# Mutations in a minibinder against a YwqK family antitoxin

Target, a YwqK family toxin-antitoxin system antitoxin from Pseudonocardiaceae (possibly a single domain): MLRVQEDDLEWDDNNLPSYQGEPFTGESVETTNDGRLLSLTTYVDGLDEGPFRVWSGDGVLVVEGTSRRGRAVGVSREWYPSGAPKIEREYSEQGELLRYRSWDEDGTVTEDYVRPSGG

Starting binder, 90 residues: DKKFYFYSKEEKYDDFRIGVQIRQTKGGRLQAKVIADRPGGTRLVFHAFPRPKKDDDDDDDEDEFLEIAEEVAEEIVEEAKERIKKARKR

Here is the predicted structure of the unmutated complex.
Amino acid sequence: MLRVQEDDLEWDDNNLPSYQGEPFTGESVETTNDGRLLSLTTYVDGLDEGPFRVWSGDGVLVVEGTSRRGRAVGVSREWYPSGAPKIEREYSEQGELLRYRSWDEDGTVTEDYVRPSGG
Amino acid sequence: DKKFYFYSKEEKYDDFRIGVQIRQTKGGRLQAKVIADRPGGTRLVFHAFPRPKKDDDDDDDEDEFLEIAEEVAEEIVEEAKERIKKARKR
Repeated sequence: MLRVQEDDLEWDDNNLPSYQGEPFTGESVETTNDGRLLSLTTYVDGLDEGPFRVWSGDGVLVVEGTSRRGRAVGVSREWYPSGAPKIEREYSEQGELLRYRSWDEDGTVTEDYVRPSGG
Repeated sequence: DKKFYFYSKEEKYDDFRIGVQIRQTKGGRLQAKVIADRPGGTRLVFHAFPRPKKDDDDDDDEDEFLEIAEEVAEEIVEEAKERIKKARKR
């Protein structure tokens, strides 16, 4: 899969990326000067598709999730710089928020929302 | 190495949760990702590329980043609210 630096992408009026004149398919990354990843976003035909991740400068994963056709799907997570969980979201395939949880840094749940069943 | 900063904010608006994630890249620009979602409903996702504060000093510290990121996030949240209003009137 093609991997490019985010600064090499061109962005249209809808904030969709192109590369060398074509809607971008591949991985877009940002790196430190010594080559460590700071962000990774995956695209197909200019739409978010596949994994995305963000790290701190210290190498701690602070955001991860998955997209399909421009929408987050499945489970996404955010962490404190300490590595402790901060936020977890669960999405349906249609992009509906099914569950939202948050914690303080000590690990205490501060919110736990579950979508009511009610078909 | 230690010049990478990250800020995130969650704000509720009606039945939406608006999440804004802001990072400072090695090029000195601010990058933002915005997710607005609601229980059982359509979500809105967009990227925003706010400009850095006008400043020719390249010595970035965390407190300055956080102050700028908070101001930028407030602007982005207001834009997200406007997009939500448009989507609900459809």

The site lay mainly along the target's strands, with acidic Glu6, Asp7 and Glu30 toward one end, nonpolar Val54, Val62 and Val63 in the middle, and Arg89, Tyr91, Tyr100 and Glu111 toward the other end. The binder met it with four strands and their adjoining loops. All structures and effects described here were predicted by computation and judged at the interface, not measured. Each candidate was compared with the current lead, initially the starting binder; mutated positions always belong to the binder.

## Arg23Lys

Lysine in place of Arg23 left predicted affinity about the same, and the starting binder remained the lead. From the second strand, arginine had formed salt bridges with target Glu6 and Glu30. Lysine kept only the first, and binder Gln31 lost its hydrogen bond to target Glu6. Retaining the positive charge was apparently enough.

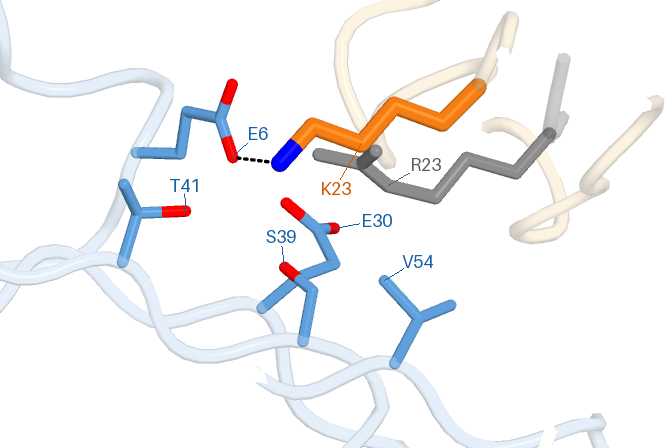
Lysine in place of Arg23 near target Glu6 and Glu30, with the old side chain gray, the new one orange and target residues blue. Only one of the repeated predictions is pictured each time, with dashes for its possible hydrogen bonds; the text follows the consensus of the predictions, so the two can differ.

## Gln31Phe and His47Lys

Phenylalanine in place of Gln31, with lysine in place of His47, gave a better predicted binder, which became the current lead. In the third strand, Phe31 gave up a hydrogen bond to target Glu6 and only grazed it and Trp11. In the fourth, Lys47 kept the backbone hydrogen bond to target Asn15 while adding a hydrogen bond to Tyr43 and a salt bridge with Asp48. Binder Arg29 also paired with target Asp7. The long, charged lysine plausibly helped, although neither mutation was tested alone.

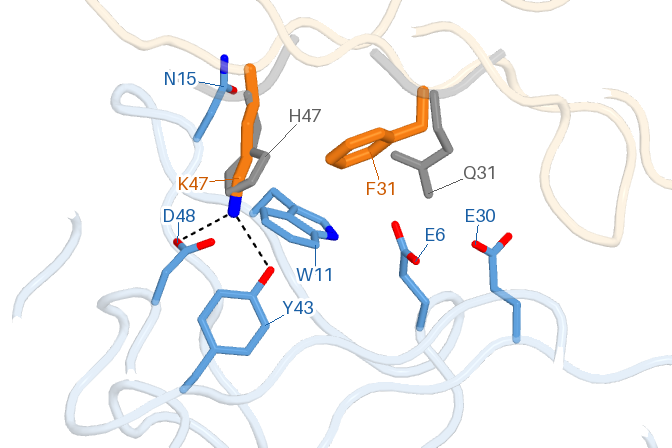
Phe31 and Lys47 replacing glutamine and histidine, with target Glu6, Trp11, Tyr43 and Asp48.

## Lys12Gly

Glycine in place of Lys12 was predicted to diminish binding sharply, and no reliable complex emerged. The lysine, in the first strand, had formed a salt bridge with target Glu111. Besides removing that pair, glycine favors strands poorly and may have loosened the binder's sheet.

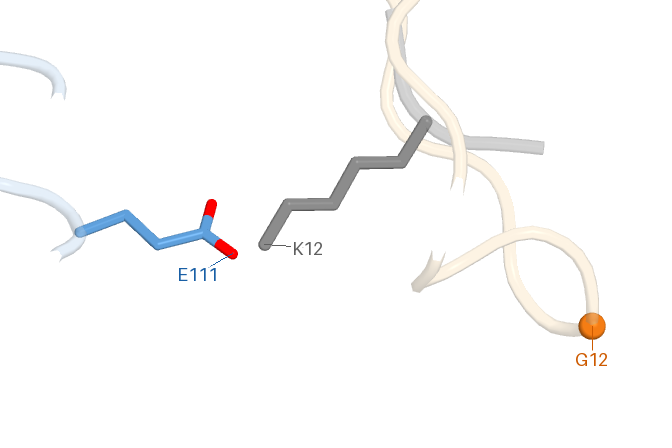
Glycine in place of Lys12, overlaid on the lead's pose beside target Glu111.

## Arg23Leu, Phe31Gln and Asp37Ser

With leucine in place of Arg23, glutamine in place of Phe31 and serine in place of Asp37, predicted affinity was far lower. The candidate could not be placed with confidence. Arg23 had paired with target Glu6 and Glu30, and third-strand Asp37 with target Arg89, so losing charges at both ends of the site probably mattered more than losing the light contacts of Phe31.

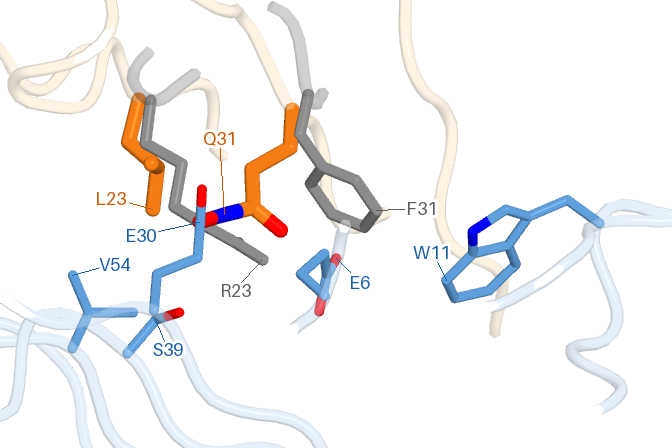
Leu23 and Gln31 replacing arginine and phenylalanine, near target Glu6, Trp11 and Glu30.

## Phe4Gly

Glycine in place of Phe4 was predicted to boost binding, and this candidate took the lead. The loop phenylalanine had rested against target Leu38, Val54, Trp55 and Ser56, whereas glycine formed a main-chain hydrogen bond with target Gly57. Binder Asp1 and Arg23 gained hydrogen bonds to target Asn33 and Ser39, respectively, while binder Gly40 lost one to target Tyr113. A smaller, more flexible residue seemingly let the loop settle closer.

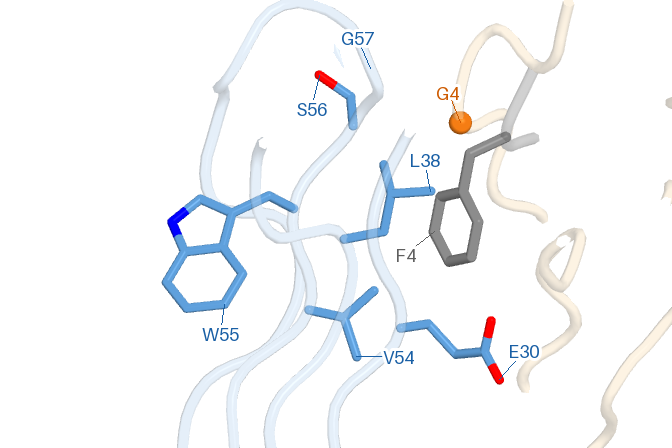
Glycine in place of Phe4, with target Leu38, Val54, Trp55, Ser56 and Gly57.

## Lys33Arg, Thr42Pro and Phe49Leu

Arginine in place of Lys33, proline in place of Thr42 and leucine in place of Phe49 made a poorer predicted binder. Third-strand Arg33 gained a salt bridge with target Asp48, but loop residue 49 moved from target Trp11 to Asp13, a less suitable neighbor for a nonpolar group. Position 42 made no lasting contact either way. Lost aromatic packing or a proline-stiffened loop may have outweighed the new charge pair.

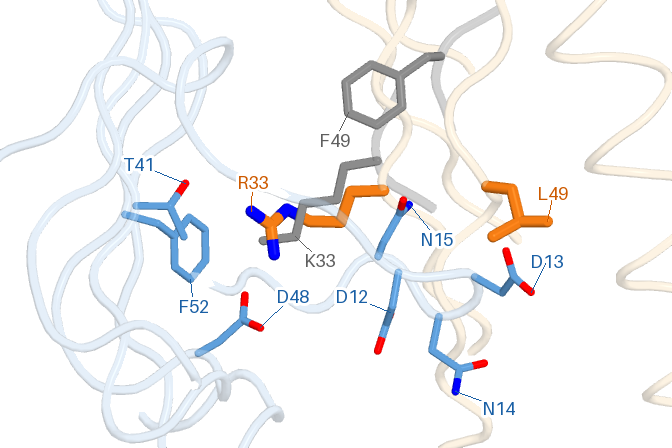
Arg33 and Leu49 replacing lysine and phenylalanine, near target Asp13, Asp48 and Phe52.

## Phe6Met, Thr25Trp and Asp37Ala

Predicted affinity was much lower with methionine in place of Phe6, tryptophan in place of Thr25 and alanine in place of Asp37. No dependable pose was found. Loop residue Phe6 had covered target Val62 and Val63, second-strand Thr25 had lain against target Glu30, and Asp37 had bonded to target Arg89 and Tyr91. Weaker packing, crowding by tryptophan and the missing carboxylate were all possible causes.

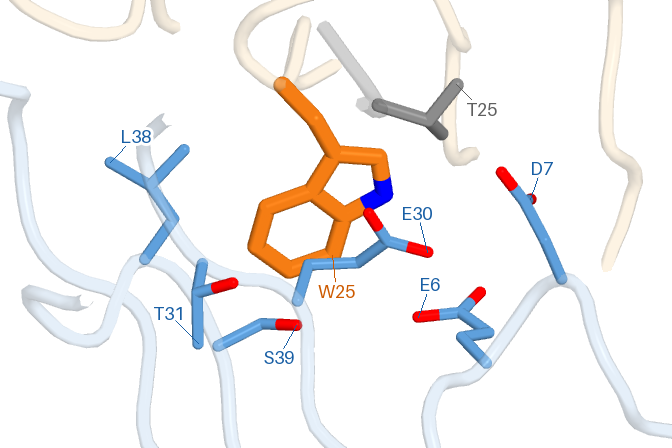
Tryptophan in place of Thr25, overlaid on the lead's pose near target Glu30, Thr31 and Leu38.

## Lys2Gln, Phe6Tyr and Arg29Lys

Glutamine in place of Lys2, tyrosine in place of Phe6 and lysine in place of Arg29 were together predicted to diminish binding greatly. Gln2 hydrogen-bonded to the backbone of target Asn33, and Tyr6 kept the valine packing while bonding to target Glu78. However, third-strand residue 29 lost its salt bridge with target Asp7, binder Arg23 left target Val54, and binder Asp1 approached the like-charged target Asp34. These changes may have outweighed the added hydrogen bonds.

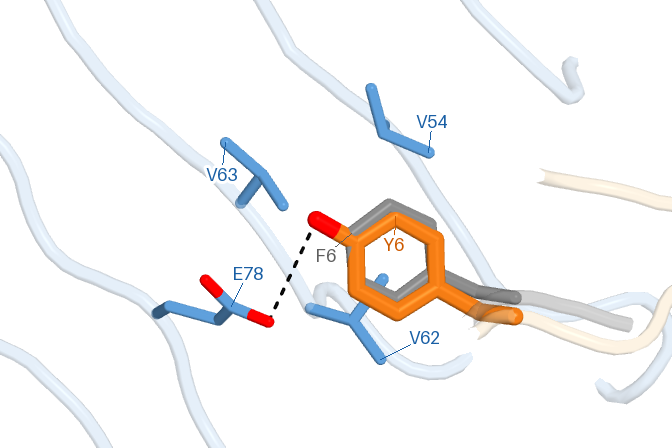
Tyrosine in place of Phe6, with target Val54, Val62, Val63 and Glu78.

## Phe6Ile and Lys47Ile

Isoleucine in place of both Phe6 and Lys47 produced a far poorer predicted binder, with no trustworthy pose. Isoleucine could not reproduce the bonds from Lys47 to target Tyr43 and Asp48, and its branched shape may have fitted target Val62 and Val63 less well than a flat ring.

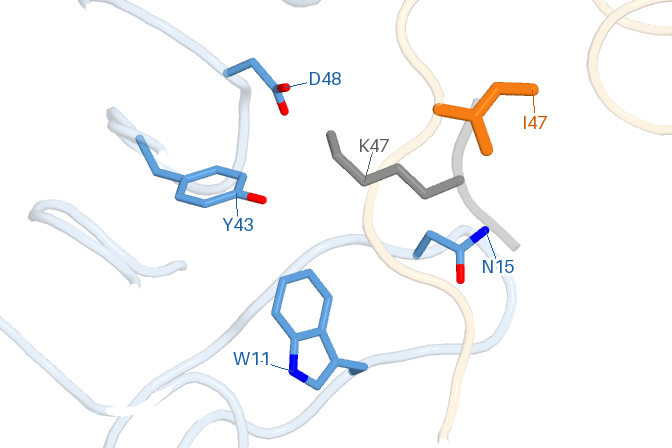
Isoleucine in place of Lys47, with target Trp11, Asn15, Tyr43 and Asp48.

## Glu10Trp, Asp37Gln and Phe49Trp

Tryptophan in place of both Glu10 and Phe49, with glutamine in place of Asp37, lowered predicted affinity steeply and left the binding mode uncertain. First-strand Glu10 and Asp37 had both paired with target Arg89, which now had neither acidic partner. The bulky rings may also have fitted poorly near target Ile87 and Trp11.

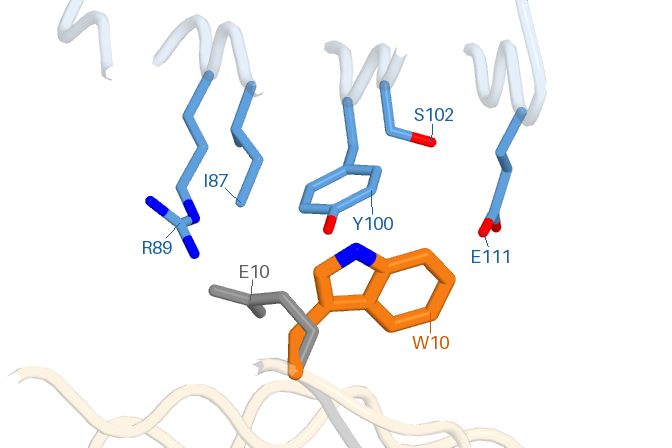
Tryptophan in place of Glu10, near target Ile87, Arg89 and Tyr100.

## Lys12Gln and Asp37Glu

Glutamine in place of Lys12 and glutamate in place of Asp37 left predicted binding essentially unchanged, so the current lead stood. Glu37 preserved the salt bridge with target Arg89 and the hydrogen bond to Tyr91, suggesting that either acid could serve. Gln12 lost the salt bridge with target Glu111 at little apparent cost, which pointed to a backbone effect for the earlier glycine.

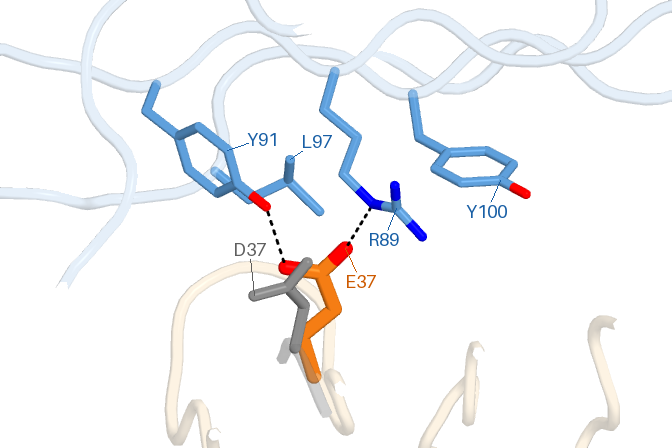
Glutamate in place of Asp37, with target Arg89, Tyr91 and Leu97.

## Gly4Lys, Arg23Asp and Lys33His

A much poorer predicted binder resulted from lysine in place of Gly4, aspartate in place of Arg23 and histidine in place of Lys33. Its placement was unresolved. Aspartate reversed the charge that had paired with target Glu6, and lysine may have hindered the loop's approach to target Gly57. Lys33 had made only marginal contacts.

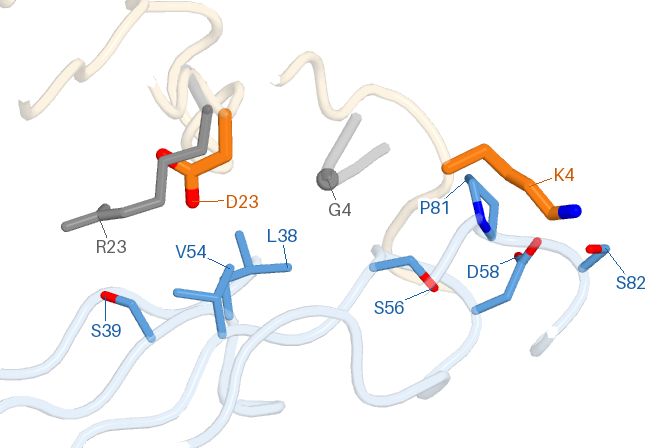
Lys4 and Asp23 replacing glycine and arginine, overlaid on the lead's pose near target Ser39, Val54 and Ser56.

## Arg17Lys, Gly40Asp and Phe49Leu

Lysine in place of Arg17, aspartate in place of Gly40 and leucine in place of Phe49 were predicted to diminish binding. Second-strand Lys17 kept target Tyr100 and Glu111 as partners but no longer reached Tyr113. Asp40, in a loop, only brushed target Glu96 and Arg115, while Leu49 lost target Trp11. Both Leu49 candidates had now fared worse, consistent with a preference for phenylalanine, though other mutations accompanied it each time.

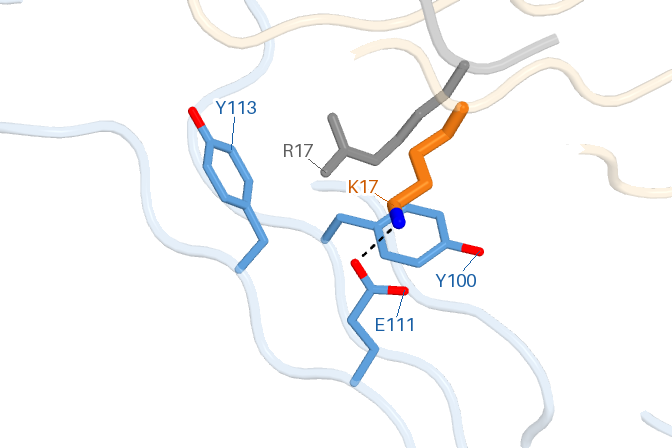
Lysine in place of Arg17, with target Tyr100, Glu111 and Tyr113.

## Lys3Arg, Glu10Arg and Arg43Ser

Predicted affinity was higher with arginine in place of both Lys3 and Glu10 and serine in place of Arg43, and all three were carried forward. Arg10 gave up contacts with target Ile87, Arg89 and Tyr100, but bonded to Ser102 and removed a like-charge pairing with Glu78. In the loop, binder Gly40, Gly41 and Ser43 gained backbone hydrogen bonds to target Tyr113, Leu97 and Gly95, respectively, whereas Arg3 lost one to target Gly57. Reduced repulsion and a better-seated loop could both have contributed.

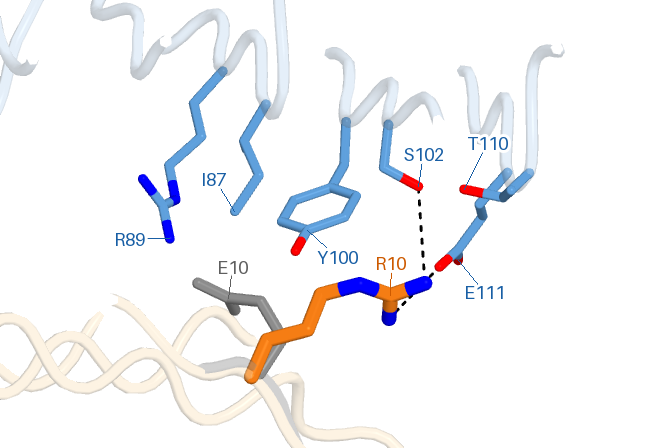
Arginine in place of Glu10, with target Ile87, Arg89, Tyr100 and Ser102.

## Phe6Val, Arg23Ala and Phe31His

Valine in place of Phe6, alanine in place of Arg23 and histidine in place of Phe31 yielded a far poorer predicted binder that lacked a credible pose. Phe6 and Arg23 had both lain against target Val54, and Phe31 against target Glu6 and Trp11. The smaller side chains probably left gaps, besides removing the salt bridge from Arg23 to target Glu6.

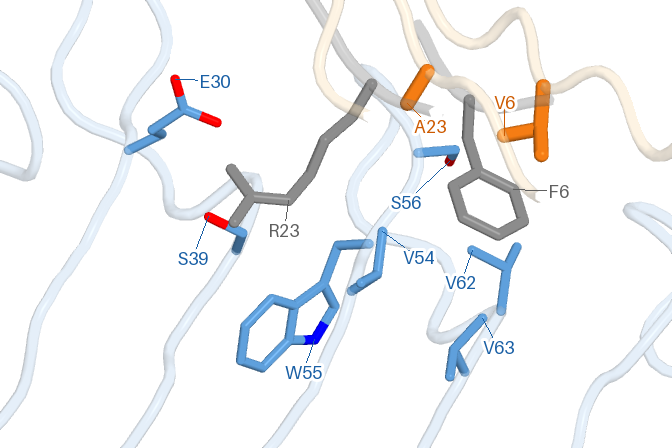
Val6 and Ala23 replacing phenylalanine and arginine, near target Ser39, Val54, Val62 and Val63.

## Lys2Glu and Arg23Ala

Glutamate in place of Lys2 and alanine in place of Arg23 were predicted to diminish binding severely, again without a convincing complex. Lys2 had only skimmed target Asn33, whereas Arg23 had engaged target Glu6, Ser39 and Val54. Alanine was the likelier cause, although both mutations removed positive charge near an acidic surface.

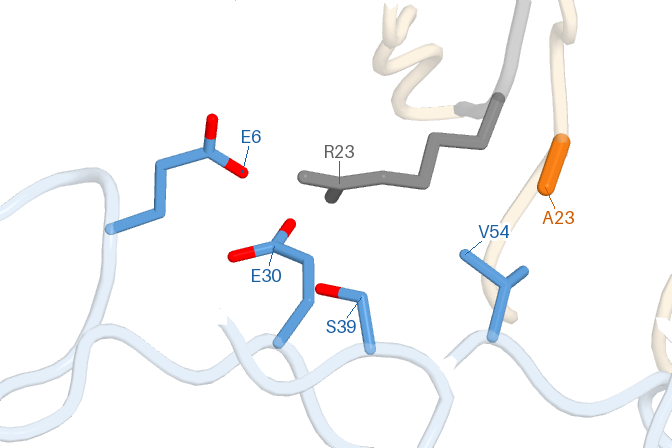
Alanine in place of Arg23, with target Glu6, Glu30, Ser39 and Val54.

## Lys33Arg, Ala48Leu and Arg90Gln

Arginine in place of Lys33, leucine in place of Ala48 and glutamine in place of Arg90 made a better predicted binder, which became the current lead. Arg33 lay against target Phe52, which lysine had scarcely reached, and its flat guanidinium group may suit that ring. Fourth-strand Leu48 still only grazed target Asn15, and Gln90 made no stable contact. Binder Ser8 regained a hydrogen bond to target Lys86, but some packing elsewhere was lost, so the contacts explained the gain only partly.

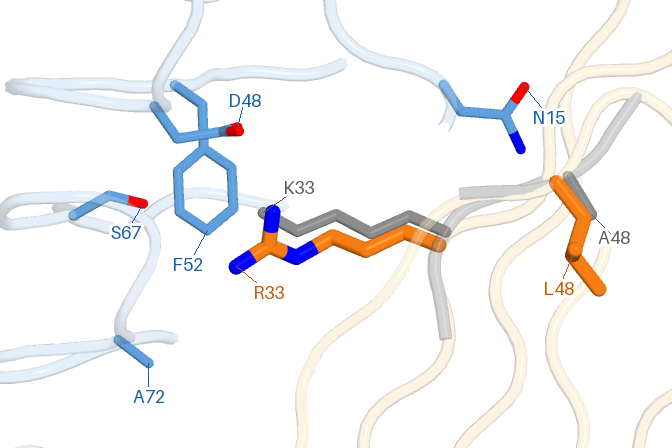
Arg33 and Leu48 replacing lysine and alanine, near target Asn15, Asp48 and Phe52.

## Arg10Glu and Gly27Lys

With glutamate in place of Arg10 and lysine in place of Gly27, predicted affinity was lower. Loop residue Lys27 gained contact with target Asp7, and Glu10 recovered its salt bridge with target Arg89 along with its unfavorable proximity to Glu78. Binder Gly40 and Gly41 lost the backbone bonds that had appeared alongside Arg10, suggesting that position 10 influenced how their loop sat.

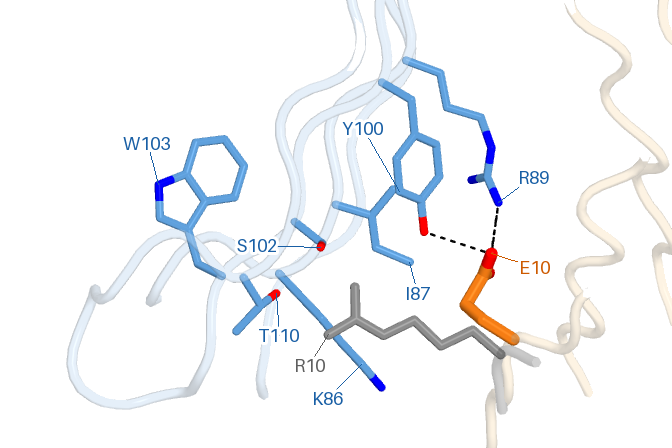
Glutamate in place of Arg10, with target Ile87, Arg89, Tyr100 and Ser102.

## Arg23Glu

Glutamate in place of Arg23, on its own, made a far poorer predicted binder. It hydrogen-bonded to target Ser39, but the salt bridges with target Glu6 and Glu30 gave way to a like-charge approach to Glu6. New packing by binder Phe6, Phe31 and Ile35 did not compensate. Since lysine had been tolerated, charge appeared decisive here.

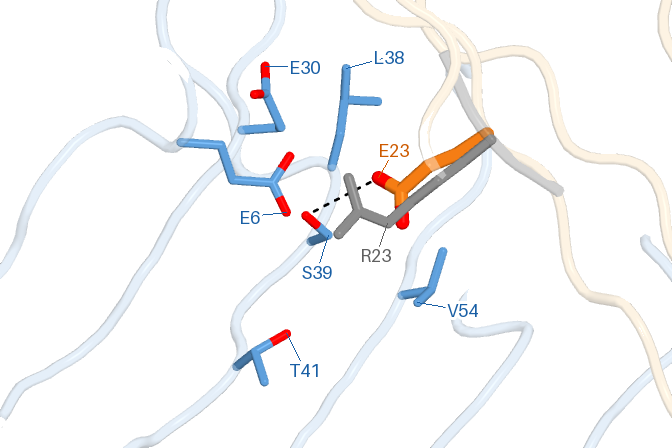
Glutamate in place of Arg23, with target Glu6, Glu30, Ser39 and Val54.

## The final design and what the predictions favored

The best design overall was the lead that had acquired Arg33, Leu48 and Gln90: DKRGYFYSKREKYDDFRIGVQIRQTKGGRLFARVIADRPGGTSLVFKLFPRPKKDDDDDDDEDEFLEIAEEVAEEIVEEAKERIKKARKQ

It also carried Arg3, Gly4, Arg10, Phe31, Ser43 and Lys47. Its interface was modelled with confidence, and its predicted affinity was far higher than that of the starting binder.

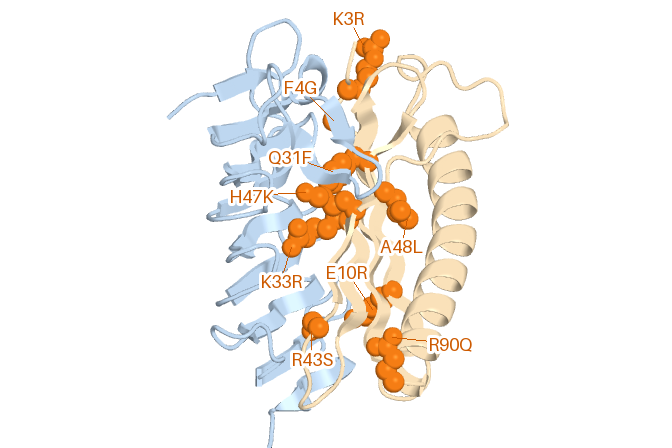
The final complex, with the target pale blue, the binder pale orange and side chains that differ from the start as orange spheres.

The predictions favored matching the target's charges: a basic residue at binder position 23 for target Glu6 and Glu30, lysine at 47 for target Tyr43 and Asp48, and an acid at 37 for target Arg89 and Tyr91. Arginine suited position 10, near target Ser102, and position 17, against target Tyr100 and Glu111. Packing came from phenylalanine at 6 on target Val62 and Val63, phenylalanine at 49 on target Trp11, and arginine at 33 on target Phe52. Small loop residues at 4, 40, 41 and 43 offered backbone hydrogen bonds.

The clearest things to avoid were an acid at binder position 23 and glycine at strand position 12. Candidates that neutralized 23 or 37, or replaced Phe6 or Phe49, were also poorer predicted binders, although those mutations were only ever tested in combination.